Engineer: How does a small helical binder cover a surface where greasy side chains lie among acids and bases? That is the problem on this bacterial S23 ribosomal protein.

The target sequence: MQDVKIESFEDLRVWQAGIQLVKQIYLVSREGELGRDFGLKDQLRRAAVSIPTNIAEGFERRSRKEYVNFLNIAKGSAGEVRSLLRVALEIGYLNEPTYSQLSDQVVGISKMLFKQIESLNANL

The starting binder: SLKAAIKRARKLAKKIKDVRAREALLTFIYLLREAVSKGLSSESAKEFLDEILKVIKVAMNSDPENSKKYKSLLAELKFIEAEVDSLQ

Analyst: It must bury nonpolar surface while accommodating the surrounding charges, here mainly with its second and third helices. Every structure and binding outcome we discuss is computed, not measured.

Engineer: What do p.Ala24His and p.Leu40Glu do to the binder?

Analyst: They are predicted to strengthen binding and give us the working design. On helix 2, His24 rests against target Thr53, which alanine only grazes. Glu40, in a loop, turns a faint contact with target Lys23 into a salt bridge. Either could outweigh binder Leu26 losing target Phe9.

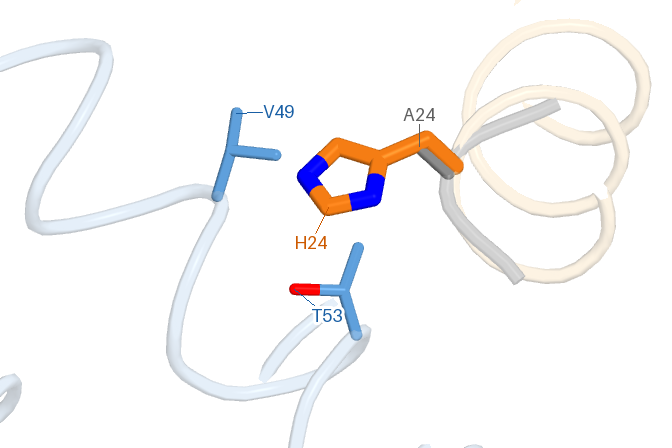
The p.Ala24His site by target Val49 and Thr53, with the old side chain gray, the new orange and target residues blue. These views use one predicted model apiece and draw its polar contacts as dashes; the text follows the consensus of the predictions, so the two can differ.

Engineer: Suppose we add p.Val19Ile, p.Arg22Gln and p.Leu31Lys.

Analyst: That variant is strongly disfavored by the calculation, which cannot place it reliably. Binder Leu31 normally lies against target Ile19 and Lys23, so lysine would bring charge to a greasy spot beside another positive charge. That is a plausible cause, though the other mutations may contribute.

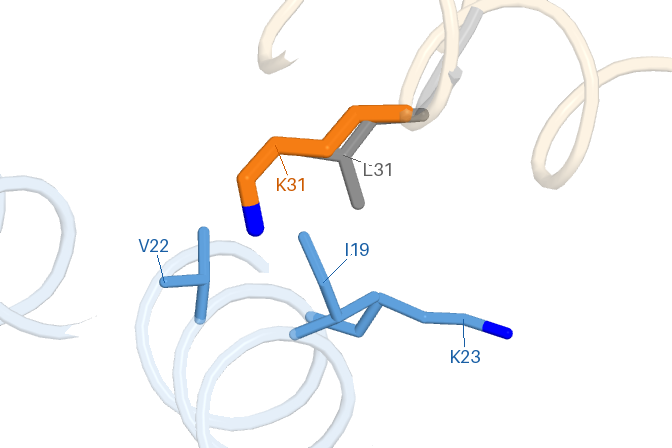
The p.Leu31Lys site by target Ile19, Val22 and Lys23, with the variant laid onto the earlier pose.

Engineer: And p.Glu23Gln with p.Leu31Phe?

Analyst: Less likely to bind, by the model. Binder Gln23 replaces a like-charge encounter with target Glu60 by a hydrogen bond, and Phe31 adds target Val22. Both look useful, but binder Thr27 loses target Thr53 and binder Tyr30 loses target Glu10, perhaps because the helix sits differently.

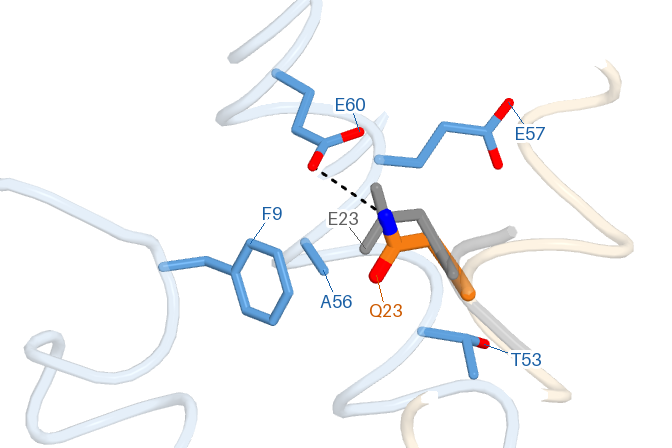
The p.Glu23Gln site among target Phe9, Thr53, Ala56, Glu57 and Glu60.

Engineer: How about p.Val19Tyr and p.Arg22Thr?

Analyst: The pair is predicted to be harmful. Binder Val19 touches target Glu57 and Arg22 brushes target Glu60, whereas neither replacement keeps a lasting contact. Binder Glu23 also leaves target Phe9, suggesting that this end of helix 2 loosens.

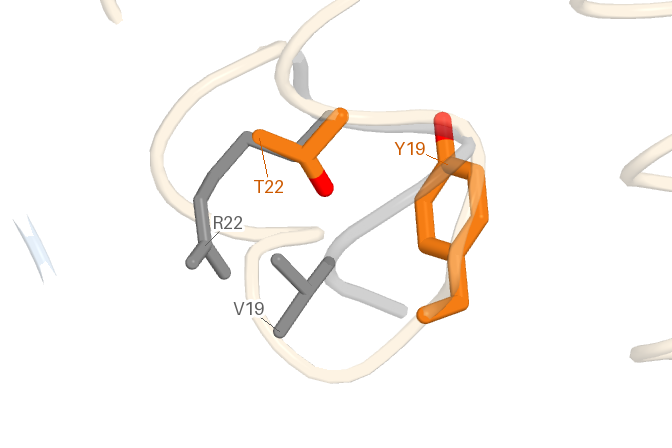
The p.Val19Tyr and p.Arg22Thr sites, with the old binder laid onto the new pose.

Engineer: What about p.Glu47Asp alone?

Analyst: It is predicted to weaken binding. From helix 3, Glu47 forms salt bridges with target Arg30 and Arg45. Aspartate keeps the Arg30 bridge and a contact with target Tyr26, but loses Arg45 and the packing against Arg30. The charge is identical, so reach probably matters.

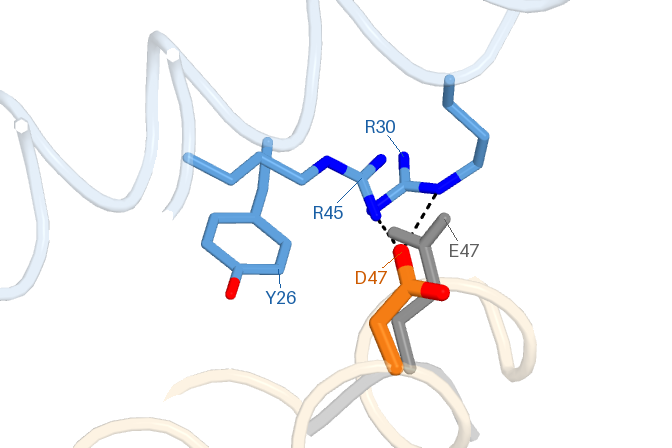
The p.Glu47Asp site with target Tyr26, Arg30 and Arg45.

Engineer: Take p.Glu23Lys with p.Tyr30Leu.

Analyst: The calculation disfavors them. Lysine might seem suited to the nearby target acids, yet it forms no salt bridge and gives up glutamate's packing against target Phe9, Ala56 and Glu57. Binder Leu30 retains target Trp15 but loses Glu10 and Ile19. Both positions cover less surface.

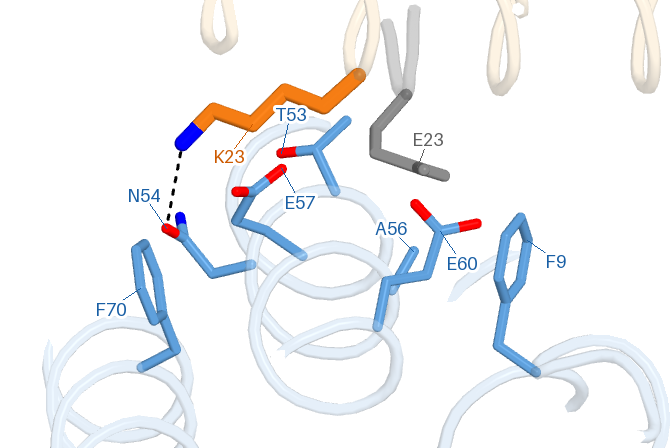
The p.Glu23Lys site with target Phe9, Thr53, Ala56, Glu57 and Glu60.

Engineer: And p.Glu23Ile, p.Tyr30Ala and p.Glu43Arg together?

Analyst: They are predicted to be harmless but no real gain, so the working design stays. Binder Ala30 hardly reaches target Trp15. However, Ile23 fits against target Phe9, Thr53, Ala56 and Glu60 without charge repulsion, and Arg43 bridges to target Glu31. Gains and losses may cancel.

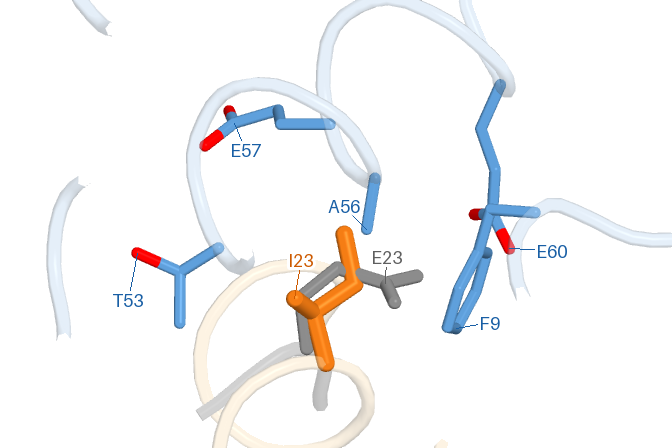
The p.Glu23Ile site among target Phe9, Thr53, Ala56, Glu57 and Glu60.

Engineer: What happens with p.Leu31Ser and p.Glu43Tyr?

Analyst: The variant is far less likely to bind, by the model, and has no dependable pose. Small, polar serine would leave target Ile19 poorly covered, while tyrosine replaces an acid lying against target Arg30. I suspect the lost leucine, but the effects cannot be separated.

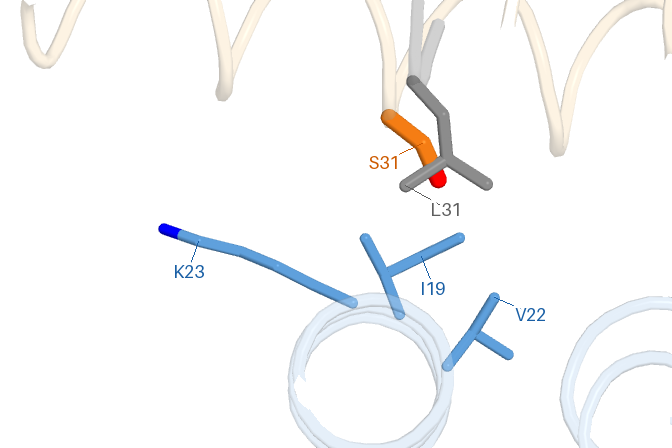
The p.Leu31Ser site by target Ile19, Val22 and Lys23.

Engineer: Consider p.Thr27Val and p.Glu34Leu.

Analyst: These are favored by the calculation and join the working design. Valine swaps threonine's hydroxyl for a methyl, keeping target Thr53 and adding Ile19 and Pro52. Binder Leu34 surrenders a salt bridge to target Lys23 and only skims the surface, so better nonpolar burial by Val27 is the likelier explanation.

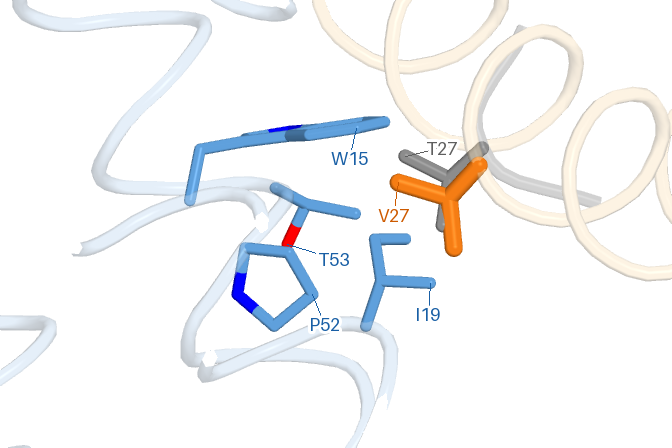
The p.Thr27Val site with target Trp15, Ile19, Pro52 and Thr53.

Engineer: What of p.Val19His, p.Glu23Val and p.Val27Trp?

Analyst: They are predicted to weaken binding sharply, and no trustworthy complex emerges. Tryptophan may be too large for the space valine fills between target Ile19, Pro52 and Thr53. The other mutations both alter residues touching target Glu57, so the cause remains uncertain.

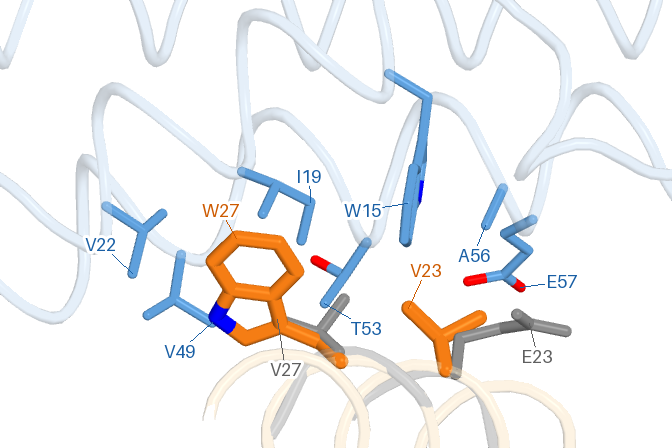
The p.Val27Trp and p.Glu23Val sites near target Trp15, Ile19, Thr53 and Glu57, with the variant laid onto the earlier pose.

Engineer: On helix 3, how do p.Ser44Leu and p.Glu51Asp fare?

Analyst: The calculation disfavors this variant. Leucine reaches target Leu27 but cannot make serine's hydrogen bond to target Arg30, and binder Glu43 loses that arginine too. Binder Asp51 still bonds to and touches target Tyr26, so the visible damage centers on Arg30.

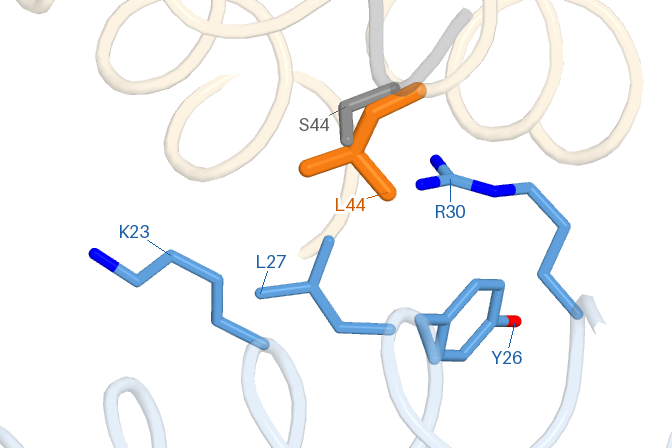
The p.Ser44Leu site with target Lys23, Tyr26, Leu27 and Arg30.

Engineer: And p.Asp18Asn, p.Glu23Ala and p.Lys38Glu?

Analyst: That set is predicted to be helpful and is carried forward. Binder Ala23 removes an acid beside target Glu60 while still touching Ala56 and Glu57, and binder Arg22 now bridges to Glu60. Binder Glu38 gains a salt bridge to target Lys23. The loop residue at 18 has no stable contact either way. Better charge matching may explain the result.

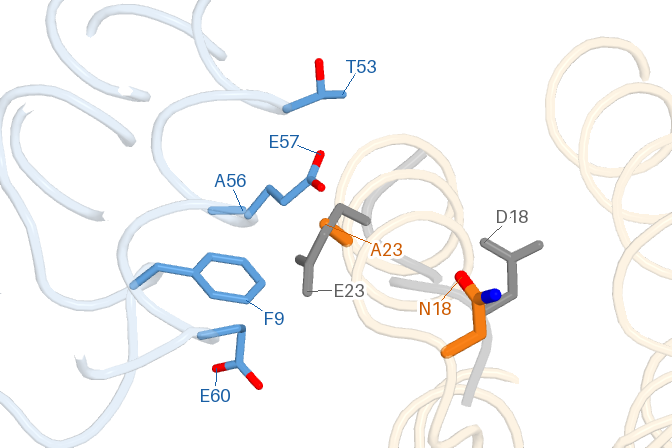
The p.Glu23Ala and p.Asp18Asn sites, with target Phe9, Thr53, Ala56, Glu57 and Glu60.

Engineer: Suppose we make p.Leu34Phe, p.Glu47Met and p.Glu51Tyr.

Analyst: The predicted harm is large. Binder Phe34 gains contact with target Lys23, but Met47 forfeits both arginine salt bridges, and Tyr51 loses the hydrogen bond and packing with target Tyr26. Helix 2 sheds contacts too. Greasy bulk seems a poor substitute for these polar partners.

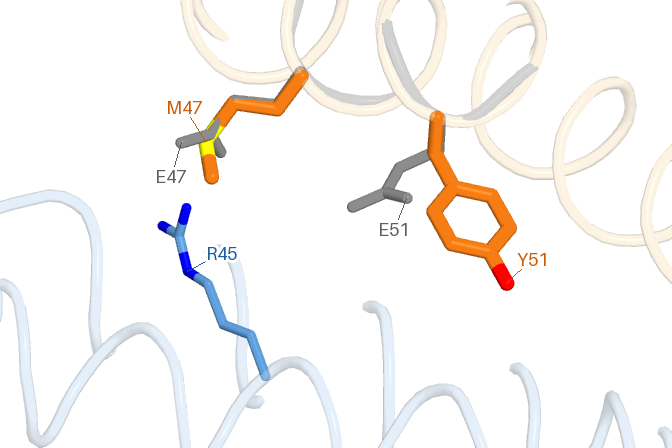
The p.Glu47Met and p.Glu51Tyr sites with target Arg45, the old binder laid onto the new pose.

Engineer: What about p.His24Arg and p.Glu38Lys?

Analyst: Predicted binding is about unchanged, and we keep the working design. Binder Arg24 touches target Thr53 as histidine does. Binder Lys38 loses the bridge to target Lys23, which suggests that bridge is dispensable, perhaps because binder Glu40 also serves that lysine.

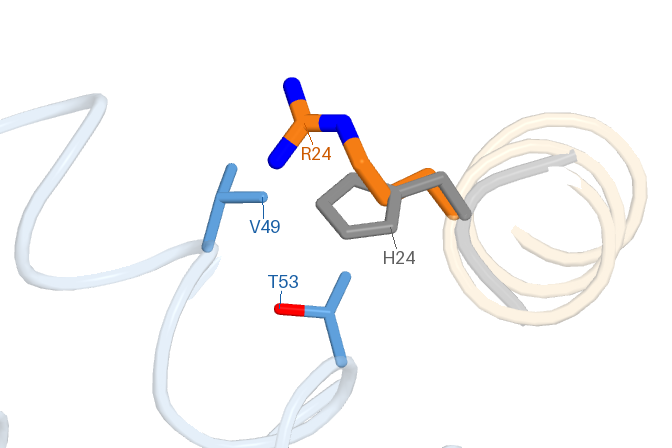
The p.His24Arg site by target Val49 and Thr53.

Engineer: And p.Val19Leu by itself?

Analyst: It makes the binder more likely to bind, by the model, and enters the working design. Leucine keeps valine's contacts with target Glu57 and Arg61 and extends to Glu60, probably lying along their hydrocarbon stems. Shape seems to matter beyond size, since isoleucine, tyrosine and histidine appear here in disfavored variants, albeit with other mutations.

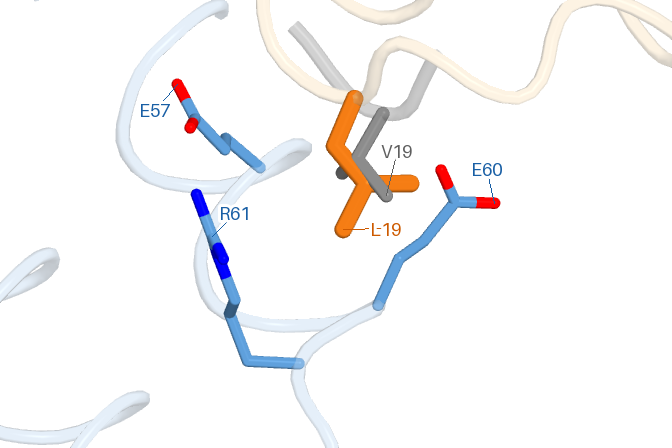
The p.Val19Leu site with target Glu57, Glu60 and Arg61.

Engineer: How about p.Tyr30Ala with p.Glu51Asp?

Analyst: Together they are predicted to weaken binding. Binder Ala30 keeps target Trp15 but loses Glu10 and Ile19. Binder Asp51 retains its hydrogen bond to target Tyr26 without the packing. Either loss could matter, and the earlier neutral variant with Ala30 has possible compensations that this one lacks.

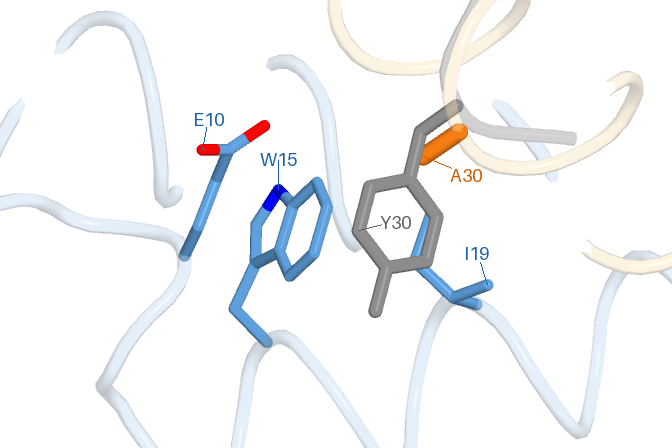
The p.Tyr30Ala site with target Glu10, Trp15 and Ile19.

Engineer: Which design comes out best overall?

Analyst: The working design with p.Asp18Asn, p.Val19Leu, p.Glu23Ala, p.Ala24His, p.Thr27Val, p.Glu34Leu, p.Lys38Glu and p.Leu40Glu. The calculation strongly favors it over the start and is confident of its interface.

Its sequence: SLKAAIKRARKLAKKIKNLRARAHLLVFIYLLRLAVSEGESSESAKEFLDEILKVIKVAMNSDPENSKKYKSLLAELKFIEAEVDSLQ

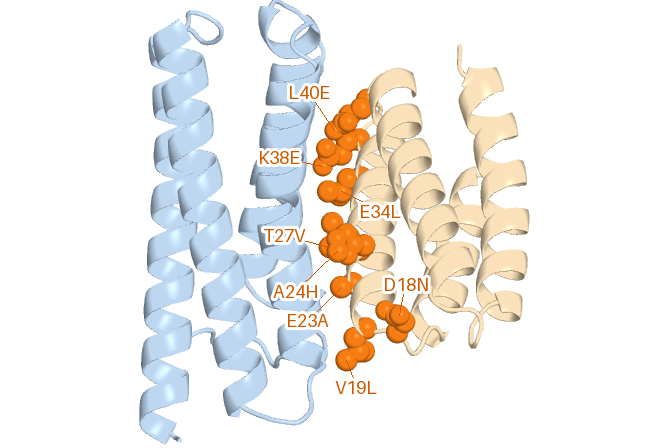
The whole final complex, with the target pale blue, the binder pale orange and side chains differing from the start as orange spheres.

Engineer: So what does this target want from a binder?

Analyst: The predictions favor a closely fitted nonpolar face on helix 2: Leu19 along target Glu57, Glu60 and Arg61, compact Val27 against target Trp15, Pro52 and Thr53, Tyr30 across target Trp15 and Ile19, and Leu31 on target Ile19, Val22 and Lys23. Small, neutral Ala23 suits the acidic neighborhood, where binder Arg22 pairs with target Glu60.

Beyond that face, they favor polar partners with enough reach: Glu47 for target Arg30 and Arg45, Ser44 for target Arg30, Glu51 for target Tyr26, and an acid near target Lys23.

They argue against shortening binder Glu47 and, less certainly because those mutations come in groups, against polar residues at binder position 31, great bulk at 27, trimming Tyr30 without compensation, or trading helix 3's polar contacts for greasy ones.